Engineer: The binder covers a mostly helical surface, part hydrophobic and part charged, on a C2H2-type domain-containing protein from Rotaria.

Target: MKSLPVECSFCQWTGVLNNYQEHLDQSHPNLTCEFCHEHFNSVNDFNEHKVSKCQKMIVQCKLKDFGCNEQIIRAKIKDHYLSERHQHAIIKLIRQSSLQSNDQQIHIDLP

Starting minibinder: SRRERRMLRRVARRKIRRIRILLIMLRRERSSSHPSPEIIREIEDEIMMNEVMLYTINRMLAQ

Predicted structure:
Amino acid sequence: MKSLPVECSFCQWTGVLNNYQEHLDQSHPNLTCEFCHEHFNSVNDFNEHKVSKCQKMIVQCKLKDFGCNEQIIRAKIKDHYLSERHQHAIIKLIRQSSLQSNDQQIHIDLP
Amino acid sequence: SRRERRMLRRVARRKIRRIRILLIMLRRERSSSHPSPEIIREIEDEIMMNEVMLYTINRMLAQ
């Protein structure tokens, strides 16, 4: 079985099964999940894994511009969203969005 | 301030309305013949962010 002819699903490479893993590692290195180290033979399976299934994936907090510059393991993202740092960033976002509004009710100041 | 509290309640109502729309979109995507995991994840992430914003707003209003 190691000499069985195979074709790459992602490019026009052809070869034998014995060499296929080396081809994937050299030409398609992103088909191994860098967080959990699982190997994939399909771009669709790899993308689905990274998008929705890998709980060890690290994501960047979207509120970097508001003082929350964190990289978080997906499994802990909810705990991060409830953290005081993230909460303070949300407060800044809400207040900045309100100040940029042209809503006339916002422009009425009470002493 | 009273002005900030009125603004916070307005933003909260907008976020509640957005979550309801997102739940409808999520149900439709999950029930489609070819659901996209990427679209589902993006909708779920937006729902979670809006829920966290509502939590934060309620904390601000409780002060």

Analyst: Two binder helices meet that surface. Every structure and binding effect here is computed, not measured.

Engineer: What does Y55H, in the second helix, do?

Analyst: Computed binding goes up sharply, making this the running best. Tyr55 rests against the target's Leu82 and Gln87; the smaller histidine keeps only Leu82. The binder shifts, its Thr56 leaving Gln87 and its first helix gaining contacts with target Ser97 and Ser98. That repositioning may explain the gain.

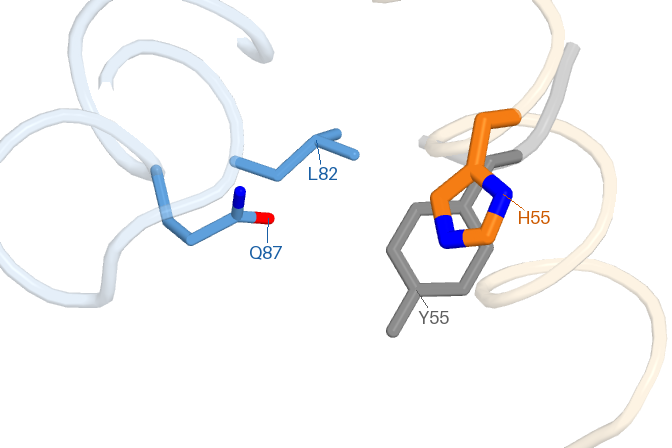
Y55H beside target Leu82 and Gln87, with the old side chain gray, the new orange and target residues blue. Each close-up shows one of several predicted models, with close polar atoms joined by dashes; the text counts only contacts that most of the models share.

Engineer: And L8W, E38Y and M48I together?

Analyst: Computed binding goes up, and all three carry forward. Trp8 lies against target Ile94, which leucine only grazes. Tyr38 reaches target Val51, whereas glutamate has no steady partner. Ile48 keeps methionine's contacts with target Lys78 and Tyr81 and adds Ile77. More hydrophobic burial probably helps, though no single edit can take the credit.

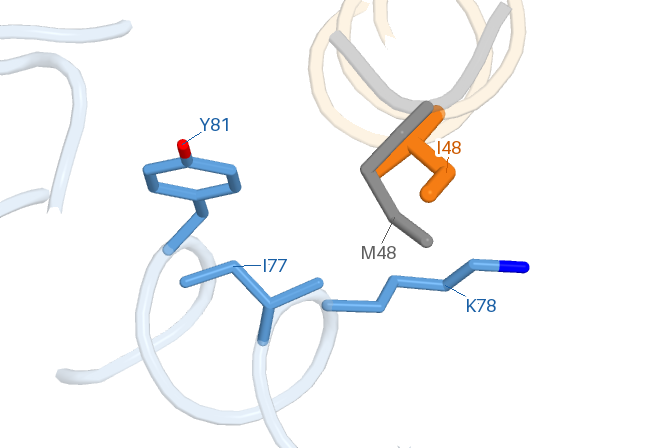
M48I with target Ile77, Lys78 and Tyr81.

Engineer: What about R41S, V52I and T56I?

Analyst: That trial takes computed binding down. Ser41 hardly reaches target Val51, where arginine packs. Both isoleucines keep the old contacts, including target Ile90, and Ile52 adds target Lys78. Elsewhere, salt bridges to target Arg74 vanish, and binder Met60 leaves target Ile91. The edits' effects can't be separated.

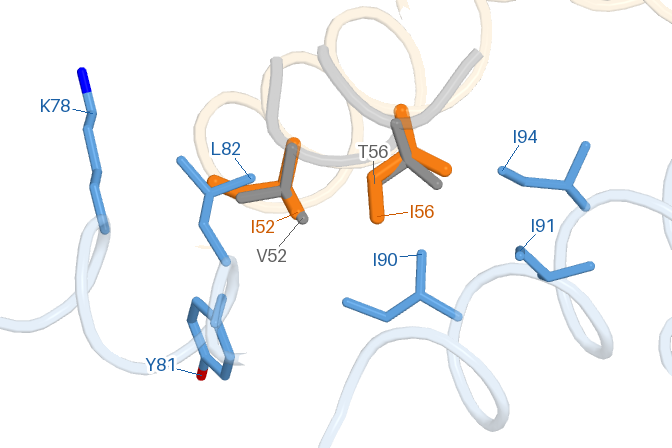
V52I and T56I among target Lys78, Tyr81, Leu82, Ile90, Ile91 and Ile94.

Engineer: How does M60R fare?

Analyst: Computed binding goes down steeply. Met60 sits against target Ile91, while the arginine variant has no reliable placement. A charge probably suits that hydrophobic spot poorly.

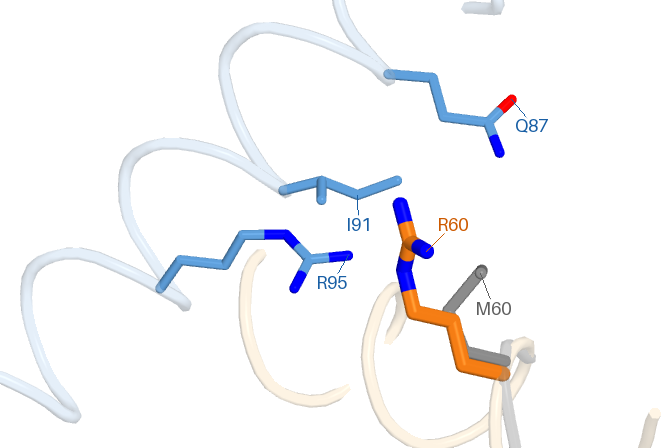
M60R overlaid on the earlier pose, near target Gln87, Ile91 and Arg95.

Engineer: And M49A?

Analyst: Down goes computed binding, by a lot. Met49 leans on target Tyr81, and with alanine the binder's position becomes uncertain. A lone methyl is presumably too short to cover the ring.

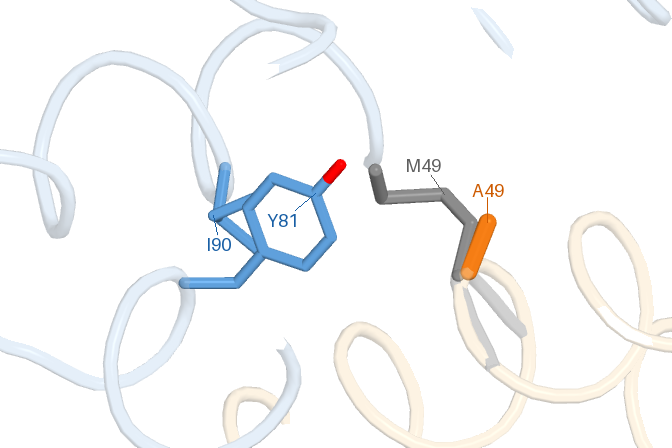
M49A overlaid on the earlier pose, near target Tyr81 and Ile90.

Engineer: What comes of M7K, Y38P and I57L?

Analyst: Together they bring computed binding down. Lys7 and Leu57 preserve contacts with target Ser98 and Ile94 respectively, but Pro38 only brushes target Val51, where tyrosine packs. Binder Val11 and Met60 also lose target Ile94 and Ile91. Thinner hydrophobic packing may be responsible.

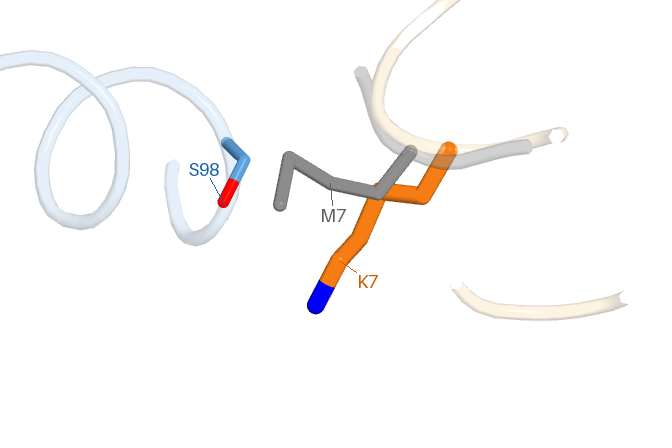
M7K beside target Ser98, with the old binder overlaid on the new pose.

Engineer: How about E4Q, R41I and E46Q?

Analyst: Computed binding goes far down. In the running best, Glu4 forms a salt bridge with target Arg95, Arg41 touches target Val51 near the like-charged Arg74, and Glu46 has no steady partner. The variant yields no dependable arrangement, so losing the bridge is only one possible cause.

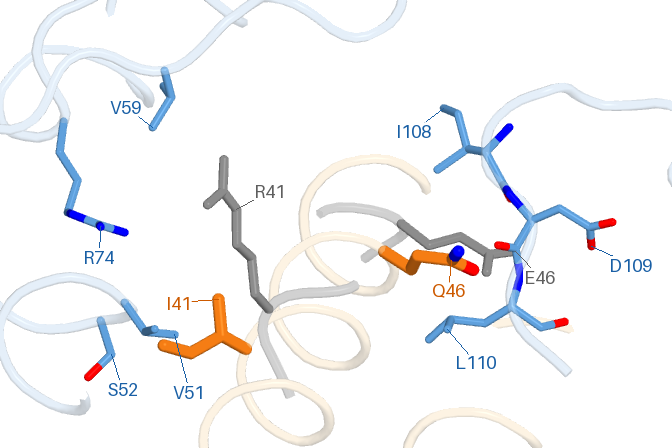
R41I and E46Q with target residues including Val51, Ser52 and Arg74.

Engineer: What does R14Q do?

Analyst: Computed binding holds level. Arg14 skims target Ser97 and Ser98, while glutamine hydrogen-bonds to target Ser101. That bond brings no evident benefit, and the edit isn't kept.

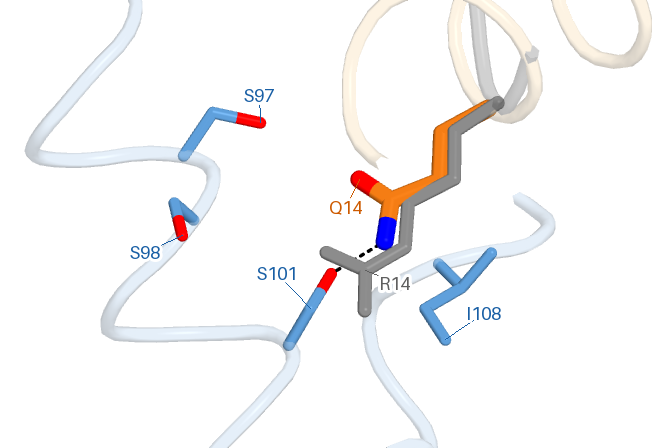
R14Q near target Ser97, Ser98 and Ser101.

Engineer: And E51Q?

Analyst: It sends computed binding sharply down. Binder Glu51 forms a salt bridge with target Lys78; glutamine, similar in size but neutral, makes only a hydrogen bond. This suggests the charge matters, although binder Met60 also loses target Ile91.

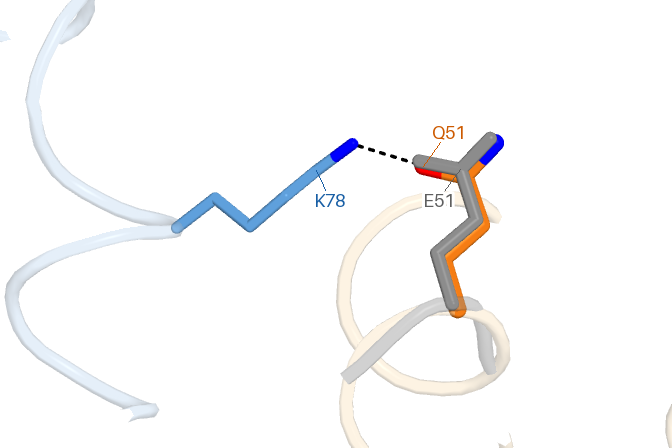
E51Q beside target Lys78.

Engineer: What happens with V11Q?

Analyst: There is little change in computed binding, so valine stays. Either side chain meets target Ile94 and Ser98, and the variant adds contact between binder Trp8 and target Arg95. Glutamine's methylenes may substitute for valine's surface.

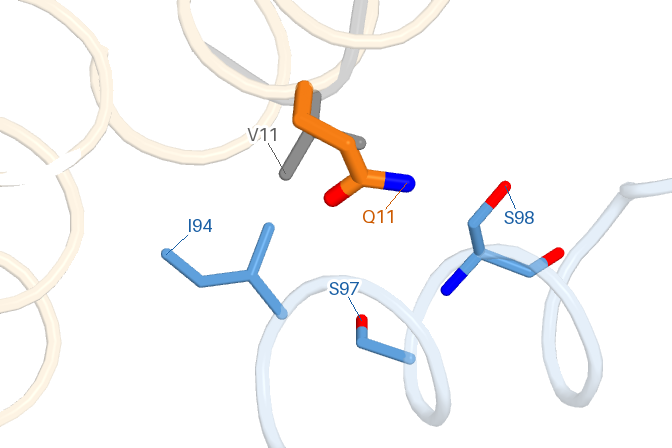
V11Q with target Ile94, Ser97 and Ser98.

Engineer: And with M53D?

Analyst: Computed binding goes down heavily. Met53 nestles against target Leu93 and Ile94, whereas the aspartate variant can't be placed with confidence. A short, charged side chain would likely lose that packing and be costly to bury.

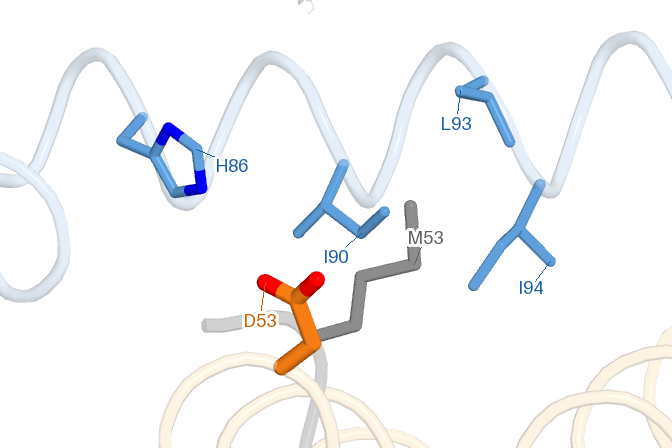
M53D near target His86, Ile90, Leu93 and Ile94.

Engineer: What about H55A?

Analyst: Computed binding stays about the same, and histidine remains. Alanine still touches target Leu82. Binder Arg59 gains a hydrogen bond to that residue's backbone and Trp8 meets target Arg95, while Val11 loses target Ile94. The earlier gain here therefore probably owes more to removing tyrosine than to adding histidine.

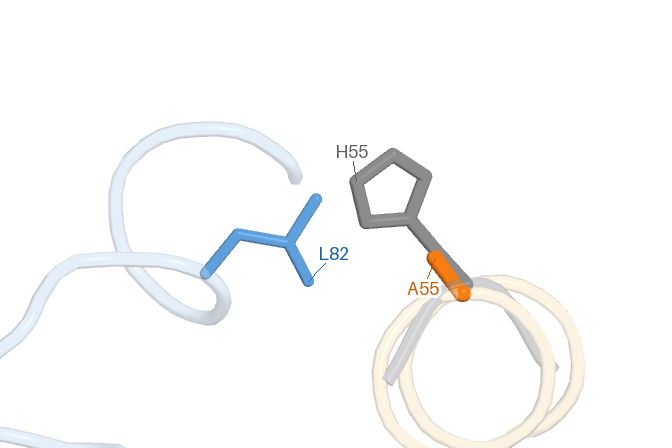
H55A beside target Leu82.

Engineer: How does R14L do?

Analyst: It leaves computed binding essentially unchanged and isn't adopted. Arginine's glancing contacts with the target serines give way to no steady contact, though binder Trp8 picks up target Ile91. As with glutamine, position 14 seems to contribute little.

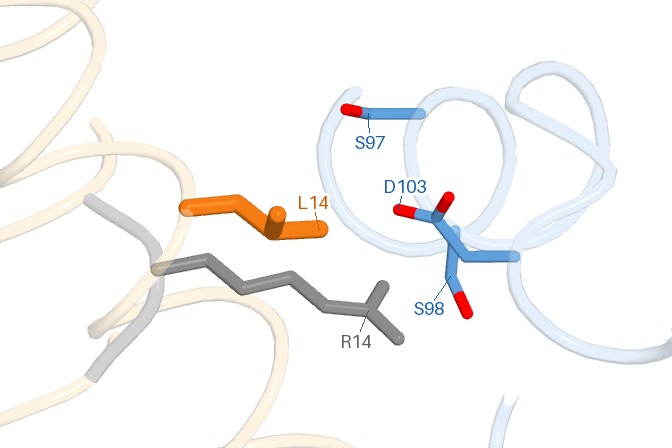
R14L near target Ser97, Ser98 and Asp103.

Engineer: And Y38S, E51I and H55I?

Analyst: Computed binding goes a long way down. The original residues meet target Val51, Lys78 and Leu82 respectively; the variant has no trustworthy placement. Losing the Lys78 salt bridge is a plausible cause, given E51Q, but the other edits may contribute.

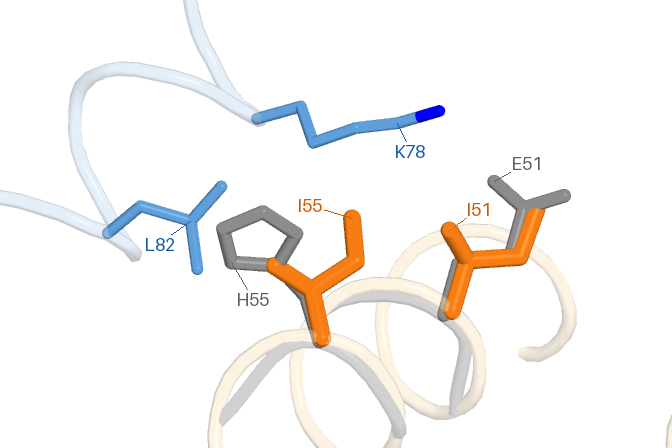
H55I and E51I overlaid on the earlier pose, with target Lys78 and Leu82.

Engineer: What does D45K do?

Analyst: This edit drives computed binding far down. Asp45 forms salt bridges with target Lys62 and Arg74, while lysine finds no lasting partner, probably because those positive charges repel it. The binder shifts, separating its Val11 from target Ile94 and its Glu44 from Arg74.

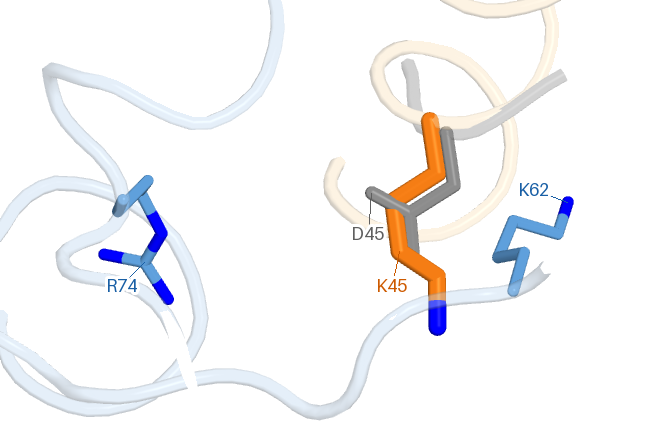
D45K with target Lys62 and Arg74.

Engineer: And E44Q?

Analyst: Computed binding goes up, giving a new running best. Glu44's salt bridge with target Arg74 is replaced by a hydrogen bond from glutamine to the backbone of target Ser52. Binder Asp45 also loses Arg74 but keeps target Lys62. An amide can donate a hydrogen bond where a carboxylate cannot, which may help, though the contacts don't fully explain why this outweighs two salt bridges.

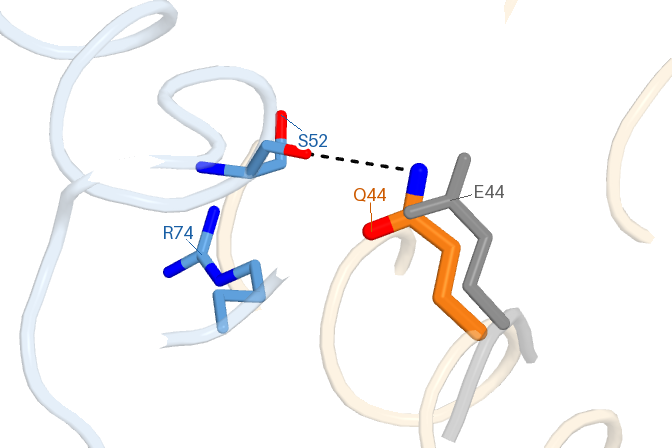
E44Q with target Ser52 and Arg74.

Engineer: Which design is best overall?

Analyst: The one carrying Y55H, L8W, E38Y, M48I and E44Q, with computed binding far above the start.

Final design: SRRERRMWRRVARRKIRRIRILLIMLRRERSSSHPSPYIIREIQDEIIMNEVMLHTINRMLAQ

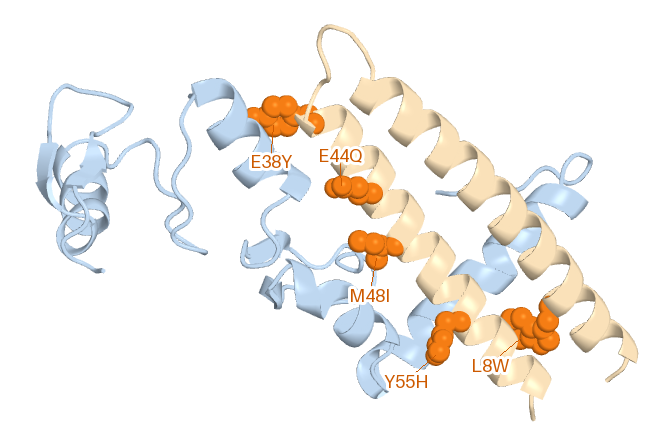
The final complex, with the target pale blue, the binder pale orange and side chains that differ from the start as orange spheres.

Engineer: So what does this target want from a binder?

Analyst: The predictions favor a hydrophobic face along the binder's second helix: Ile48, Met49 and Val52 around target Tyr81, Met53 against target Leu93 and Ile94, and Met60 on target Ile91. Aromatic Trp8 and Tyr38, reaching target Ile94 and Val51, are favored as a group with Ile48. So are acids at binder positions 45 and 51, facing target Lys62 and Lys78, neutral glutamine at 44, and histidine or alanine over tyrosine at 55. Binder positions 11 and 14 tolerate the replacements tried.

The predictions disfavor shortening Met49 to alanine, putting charge at 53 or 60, reversing the charge at 45 and neutralizing 51. Salt bridges aren't equally valuable: those to the two target lysines appear important, while those to target Arg74 appear dispensable.